Redesigning a nanobody against a Methanosarcina Rieske domain-containing protein

Target sequence: MVGKMSSEKVPEKGSNPDFEPPWFYAADENSLKEGKLLHVEPGGRNVLLLKTEGEIHAFTNICPHARCPMDRGRLEEFTLTCLCHGRRFDVRTGECLNDSLQLKRYKWKLEGGKIGVKIE

Starting nanobody: EVQLVESGGGLVQPGGSLRLSCAASGFTFSRSLMHWVRQAPGKGLEWIGRITSDGRTRYAPSLKSLVTISRDNSKNTLYLQMNSLRAEDTATYYCVRTIALSSWEKKFHWGQGTTVTVSS

Predicted structure:
């Protein structure tokens, strides 16, 4: 793996040293509001975080149809629509509702007010 | 300490209306998914509906025309408006907060409940 090296050393400002591989810091819990789409790069991976119906979901930010950024999409309850070509995904499962496609989903957890995402 | 305190219950005649309140403290109410649930005497729990942090509602189909859930984030208060009350609406009414702690674990906080009796 040759990605960007983390420059963390001194616990970062407001630091969260609690995430260790395969868990990576993705975002503060406070930055993720209901209905918002947030592109994050835990461990260098393009991940979309969103919160809908009070639940956080994490999956690839790359649409499996044409690789469009998913964070530009429209979220309606549990359905995320990629706006490039209209592929609709159930965020709870990653299944495409109008094609035989699948979004890669990531495990996430909260620790100390921060969202970690598992990258392996 | 998380606290949820329901109020506004009491005796009401059939056909009447009642508004229940739930005062919340010990957490960021404005970011929380909130539910109303009821339990009639000798019966199981019945989900009434939920409201997202930004005010989007969903109701049990059998109650959709009879109830309205609202919230005032500036007052940390959840409301349940009930109309055209019937004897079968006699129950203890609870407000409930859900928290997803990870992609595999949820936590629930329950109020103590407020009792509504619909009787002639």
């Amino acid at each position: 793996m040759v990605g960007k090296m983390s420059s963390e050393k001194v616990p970062e400002k407001g630091s969260n040293p609690d995430f260790e591989p395969p868990w990576f810091y993705a975002a503060d819990e406070n930055s993720l509001k209901e209905g918002k789409l947030l592109h994050v790069e835990p461990g260098g991976r393009n991940v979309l975080l969103l919160k809908t119906e009070g639940e956080i979901h994490a999956f690839t930010n790359i649409c499996p149809h044409a690789r469009c950024p998913m964070d530009r999409g429209r979220l309606e309850e549990f359905t995320l629509t990629c706006l490039c070509h209209g592929r609709r995904f159930d965020v709870r499962t990653g299944e495409c509702l109008n094609d035989s496609l699948q979004l890669k989903r990531y495990k996430w957890k909260l620790e100390g007010g921060k969202i970690g995402v598992k990258i392996e | 300490e998380v606290q949820l305190v329901e109020s506004g219950g009491g005796l009401v005649q059939p056909g009447g209306s009642l508004r229940l309140s739930c005062a919340a403290s010990g957490f960021t109410f404005s970011r929380s998914l909130m539910h109303w649930v009821r339990q009639a005497p000798g019966k199981g729990l019945e989900w009434i509906g939920r409201i997202t942090s930004d005010g989007r509602t969903r109701y049990a189909p059998s109650l959709k025309s009879l109830v309205t859930i609202s919230r005032d984030n500036s007052k940390n208060t959840l409301y349940l408006q009930m109309n055209s009350l019937r004897a079968e609406d006699t129950a203890t009414y609870y407000c409930v907060r859900t928290i997803a702690l990870s992609s595999w674990e949820k936590k629930f906080h329950w109020g103590q409940g407020t009792t509504v009796t619909v009787s002639s």

The site on this Rieske domain-containing protein combines acidic residues (Glu34, Glu53, Glu55, Glu77) with Trp23 and a strand running through Trp108, Lys109 and Leu110. The nanobody's first two binding loops, CDR1 and CDR2, sit by the acidic region, while CDR3 hydrogen-bonds to the strand, backbone to backbone. Numbering is sequential along each chain, with no antibody scheme applied.

Every structure and every effect on binding here is computed rather than measured. Each round tests a pair of swaps against the incumbent, the best design so far.

1. Q: Does L33T+K106H make the modelled binder stickier to the target?
A: No, it is predicted to be less sticky, and the starting design stays. The binder's Leu33 originally rests against target Glu53 and Gly54, and its Lys106 forms a salt bridge with target Glu55. The variant cannot be placed reliably, but a shorter threonine and a mostly neutral histidine plausibly weaken both contacts.

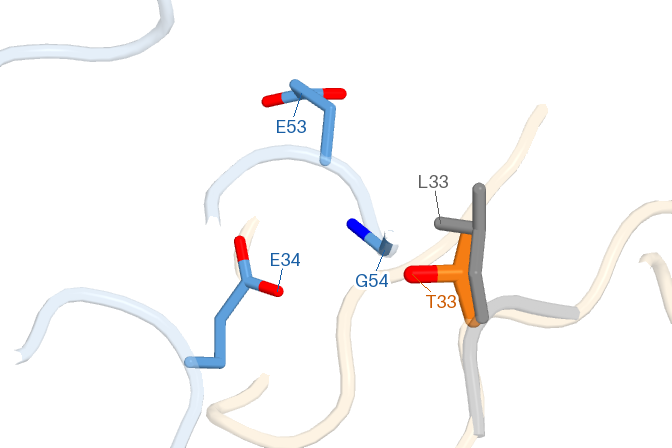
L33T laid onto the earlier pose, with the old side chain gray, the new one orange, and target Glu34, Glu53 and Gly54 blue. The close-ups each come from a single predicted structure, whose polar contacts are dashed; the text goes by what most predictions agree on, which may be fewer bonds.

2. Q: Is the T52I+I99V variant predicted to be a stronger binder?
A: Yes, it is computed to be stronger and becomes the incumbent. In CDR2, Thr52 lies against target Glu53, whereas Ile52 reaches Glu34 too. The binder's Asp54 no longer crowds the like-charged Glu34, and its Trp104 gains contact with target Lys109. Position 99 makes no lasting contact either way, so isoleucine's extra packing is an appealing explanation, though untested alone.

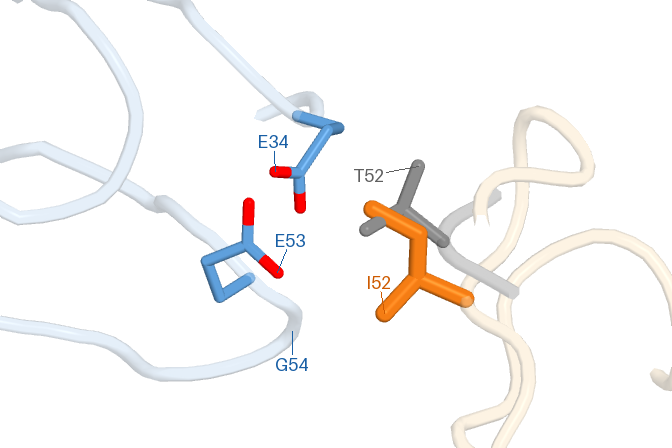
T52I beside target Glu34, Glu53 and Gly54.

3. Q: What happens to predicted affinity when R31Q+S103Y is introduced?
A: It falls sharply, and the incumbent stays. The binder's Arg31 hydrogen-bonds to target Asn30 but sits near the like-charged Lys33. In CDR3, Ser103 nestles against target Trp108 and bonds to its backbone through both main chain and hydroxyl. Tyrosine may be too large for that arrangement, although the variant yields no dependable pose to inspect.

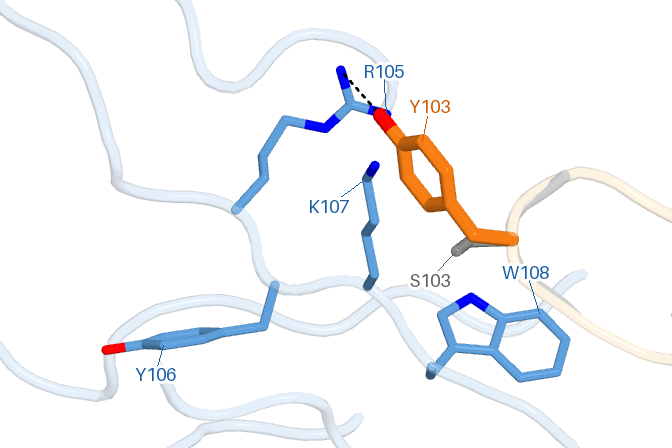
S103Y with target Arg105, Tyr106, Lys107 and Trp108.

4. Q: Is the R58N+S103M version expected to bind better than the incumbent?
A: No, it is predicted to be a far poorer binder and is dropped. Asparagine cannot keep the salt bridge from binder Arg58 to target Glu77, and methionine lacks the hydroxyl that Ser103 offers target Trp108. Either loss could matter, and the variant's placement is too uncertain to tell.

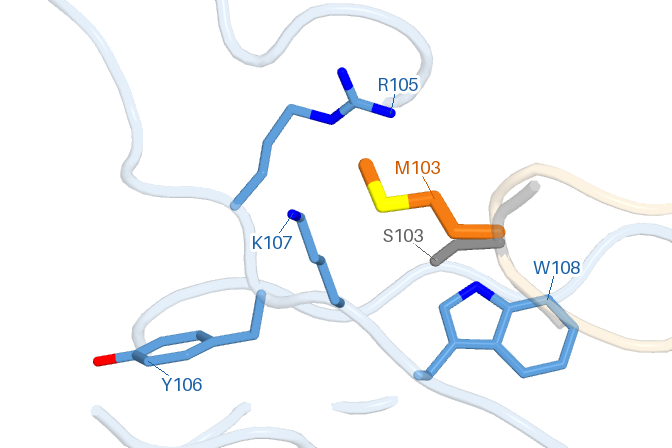
S103M alongside the target stretch from Arg105 to Trp108.

5. Q: Would R31D+D54T leave the modelled nanobody binding any differently from the incumbent?
A: Yes, it is predicted to bind more strongly, and both swaps carry forward. In CDR1, Asp31 forms a salt bridge with target Lys33, where Arg31 put one positive charge near another. In CDR2, Thr54 settles against target Glu34, which Asp54 only grazed. Both swaps remove a charge matching its target neighbour, which probably helps.

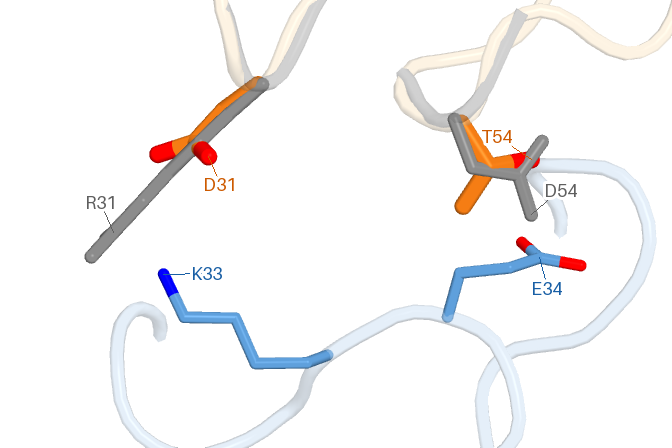
R31D+D54T near target Lys33 and Glu34, with the old binder laid onto the new pose.

6. Q: Does R56Q+S102W make the binder stickier in the prediction?
A: No, it is computed to be much less sticky, so the incumbent holds. Binder Arg56 has a salt bridge to target Glu53, which Gln56 scarcely reaches. Trp102 leans on target Lys109 as Ser102 did, but the binder's Trp104 loses that lysine, suggesting crowding. New contacts from binder Ser103 to target Lys107 and binder Lys106 to target Glu55 do not compensate.

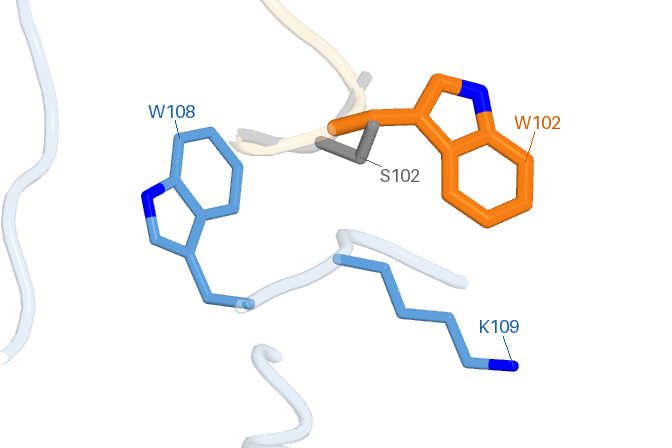
S102W next to target Trp108 and Lys109.

7. Q: Is the R50N+W104I variant a stronger binder as modelled?
A: No, it is predicted to be weaker and is set aside. The binder's Arg50 pairs with target Glu53, and its Trp104 lies against target Trp23 and Lys109. Neither replacement keeps a consistent contact. A complementary charge and a broad aromatic surface vanish together, so their separate costs are unknown.

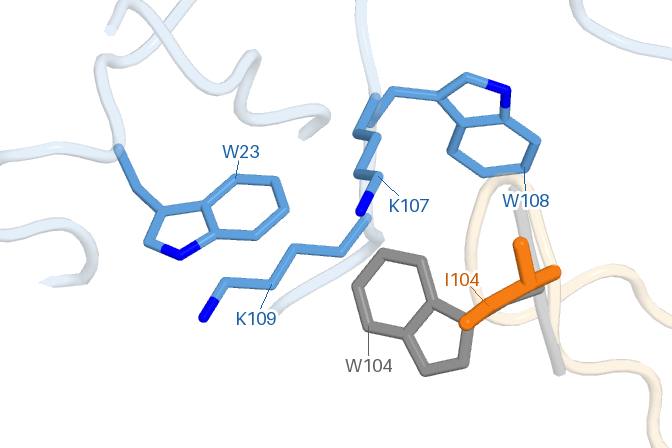
W104I with target Trp23, Lys107, Trp108 and Lys109.

8. Q: What happens to computed affinity with T98A+A100F?
A: It holds about steady, and the incumbent remains. In CDR3, Ala100 touches only target Trp108, while Phe100 also covers Gly54 and Glu55. Position 98 has no regular target partner before or after. Meanwhile, binder Arg56 loses its salt bridge to target Glu53, so gains and losses may cancel.

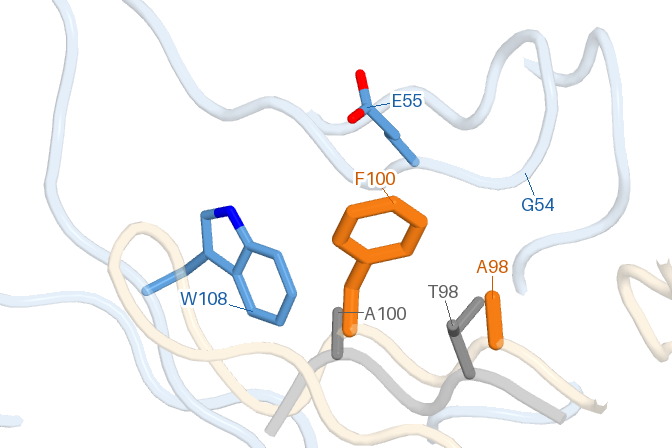
T98A+A100F with target Gly54, Glu55 and Trp108.

9. Q: Is the R56H+A100F version predicted to be a better binder than the incumbent?
A: Yes, it is the better binder in the model and takes over. Phe100 again extends alanine's contact with target Trp108 to Gly54 and Glu55. His56 gives up arginine's salt bridge to target Glu53, and the pose shifts. The ring may pay off in this adjusted pose, but the contacts alone do not explain the difference from round 8.

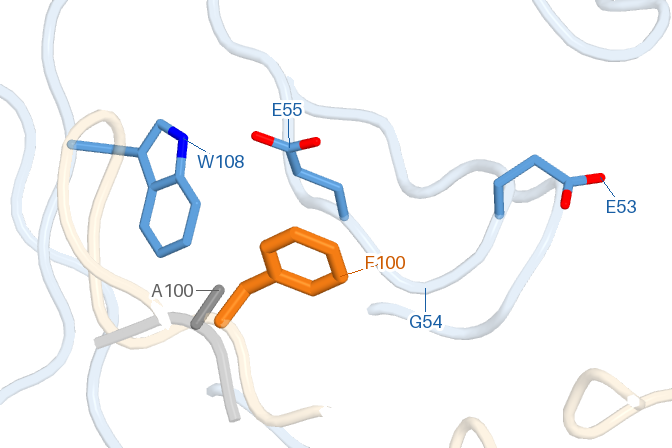
A100F among target Glu53, Gly54, Glu55 and Trp108.

10. Q: Would L33A+S102T change how the nanobody is expected to bind?
A: Yes, it is predicted to bind far more weakly, and neither swap is kept. Binder Leu33 only brushes target Glu53, and Ala33 is similarly peripheral. Thr102 retains serine's contact with target Lys109, while binder Ser103 and Trp104 pick up target Lys107. These contacts leave so large a drop unexplained.

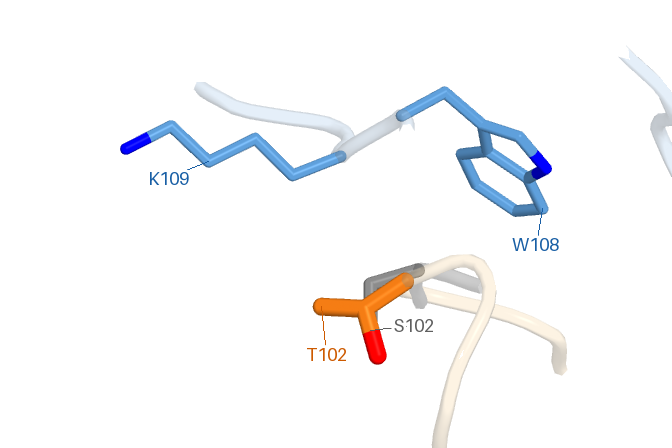
S102T beside target Trp108 and Lys109.

11. Q: Does I52T+F100A make the modelled binder stickier?
A: No, it is predicted to be far less sticky, and the incumbent stands. Both positions revert to their starting residues. Thr52 keeps target Glu53 but loses Glu34, and Ala100 keeps target Trp108 but loses Gly54 and Glu55. Although binder Leu33 regains Gly54, the two larger hydrophobic side chains appear valuable, at least as a pair.

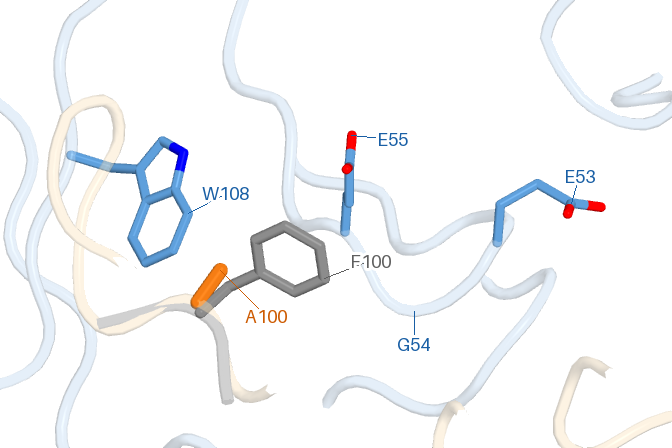
F100A with target Glu53, Gly54, Glu55 and Trp108.

12. Q: Is the L33Q+S102D variant computed to be a stronger binder?
A: No, it is predicted to be much weaker and is discarded. Gln33 turns leucine's glancing contact into a hydrogen bond to the backbone of target Glu53. Asp102, like serine, rests on target Lys109 without forming a salt bridge. Binder Phe100 loses target Trp108, suggesting that CDR3 sits less snugly.

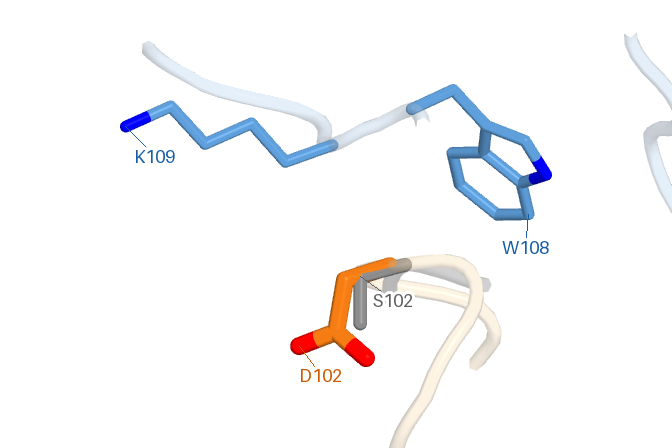
S102D near target Trp108 and Lys109.

13. Q: What happens to modelled affinity when I52T+S53R is introduced?
A: It falls, leaving the incumbent in place. Where binder Ser53 hardly meets target Glu34, Arg53 forms a salt bridge to it and adds a backbone hydrogen bond to target Glu53. Thr52 trades target Glu34 for a hydrogen bond to Glu77. However, the binder's Asp31 and Arg50 lose their salt bridges and its Thr54 leaves Glu34, which probably outweighs the gains.

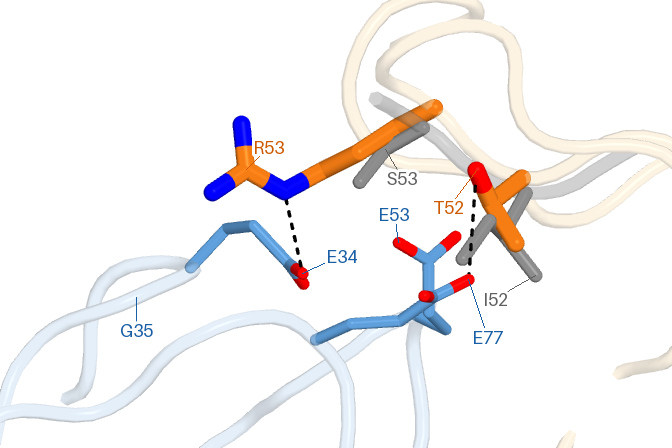
I52T+S53R near target Glu34, Glu53 and Glu77, with the old binder laid onto the new pose.

14. Q: Is the F100P+S102T version expected to outdo the incumbent?
A: No, it is predicted to be a poorer binder and is not kept. Pro100 touches target Leu110 in place of phenylalanine's Gly54, Glu55 and Trp108, while Thr102 stays on target Lys109. Other contacts appear, including a salt bridge from binder Arg58 to target Glu53. Losing the aromatic ring or constraining the loop may cost more than these return.

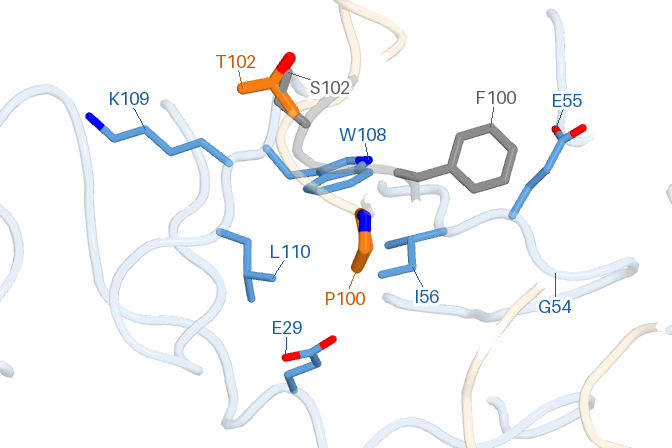
F100P+S102T with target Gly54, Glu55, Trp108, Lys109 and Leu110.

15. Q: Would F100Y+S103W leave predicted binding any different?
A: Yes, it is computed to be weaker, and the incumbent stays. Tyr100 keeps phenylalanine's partners. Trp103 spreads along target Arg105 to Trp108 and preserves the main-chain bond to Trp108, but the bond from serine's hydroxyl is gone. Broader contact seems a poor substitute for that fit, though tyrosine's added hydroxyl could also contribute.

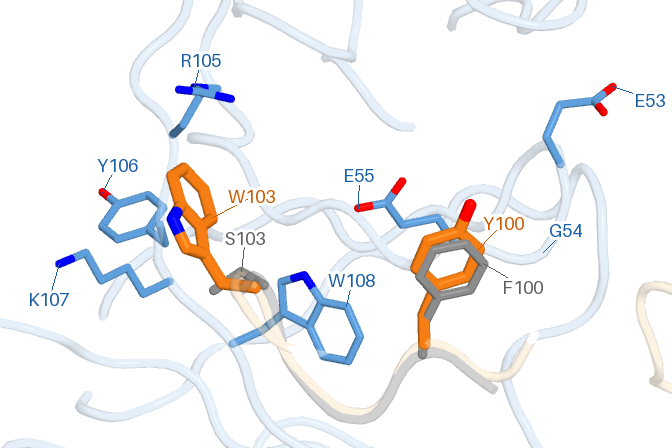
F100Y+S103W with target Glu53 to Glu55 and Arg105 to Trp108.

16. Q: Does R50Y+S103M make the binder stickier in the model?
A: No, it is predicted to be far less sticky and is dropped. Tyrosine removes the charge that binder Arg50 presents to target Glu53, and methionine removes the hydroxyl that bonds to target Trp108. As with S103M in round 4, no trustworthy pose emerges, so the new contacts are unknown.

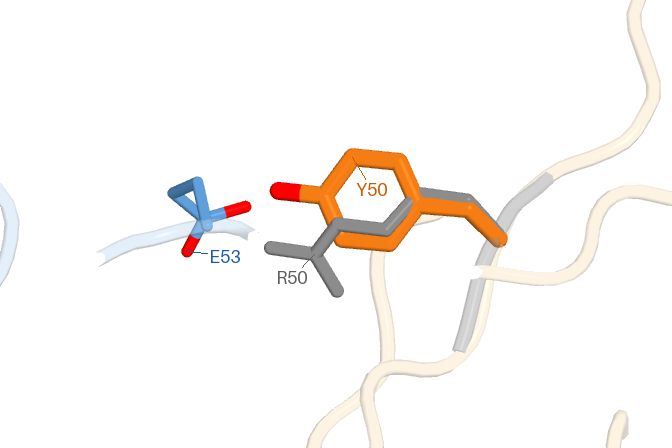
R50Y laid onto the earlier pose, beside target Glu53.

17. Q: Is the L33F+S102F variant predicted to bind more strongly?
A: No, it is computed to be far weaker, and the incumbent holds. Binder Leu33 skims target Glu53, and binder Ser102 sits against target Lys109. Phenylalanine may be too bulky at either place, but without a reliable placement this remains an inference.

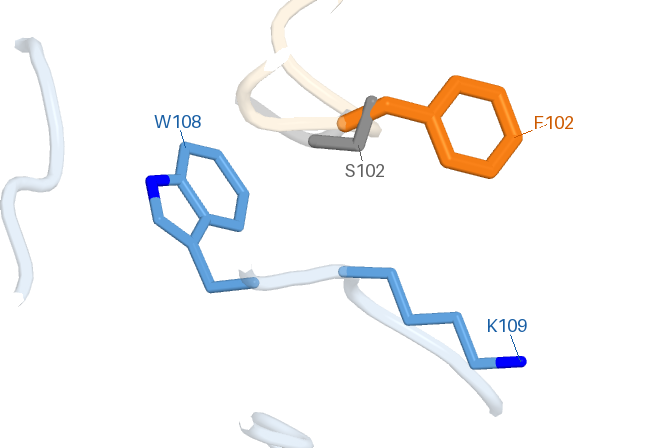
S102F alongside target Trp108 and Lys109.

The best design overall comes from round 9 and carries R31D+T52I+D54T+R56H+I99V+A100F. It is predicted to bind far better than the start, with moderate confidence in its modelled interface.

Final nanobody: EVQLVESGGGLVQPGGSLRLSCAASGFTFSDSLMHWVRQAPGKGLEWIGRIISTGHTRYAPSLKSLVTISRDNSKNTLYLQMNSLRAEDTATYYCVRTVFLSSWEKKFHWGQGTTVTVSS

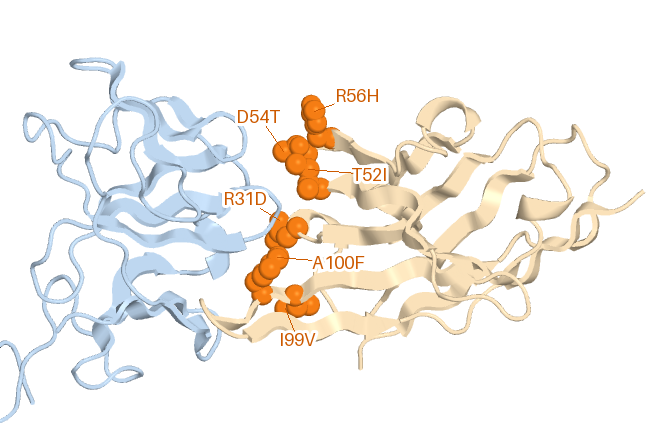
The whole final complex, with the target pale blue, the binder pale orange, and side chains that differ from the start as orange spheres.

What does this target want from a binder? Because the swaps come in pairs, preferences at single positions are inferences. In CDR1 and CDR2, the predictions favor complementary charges: binder Asp31 for target Lys33, and binder Arg50 and Arg58 for target Glu53 and Glu77. Beside target Glu34 they favor uncharged packing from Ile52 and Thr54. The salt bridge from binder position 56 appears dispensable.

In CDR3, the predictions favor aromatic residues flanking a compact stretch. Phe100 covers target Gly54, Glu55 and Trp108, and Trp104 meets target Trp23 and Lys109. Between them, Leu101 pairs with the backbone of target Leu110, small Ser102 fits against target Lys109, and Ser103 bonds to target Trp108.

The predictions argue against enlarging either serine, replacing Leu33 despite its slight contact, removing the aromatic rings, or adding new contacts at the expense of the salt bridges from binder Asp31 and Arg50.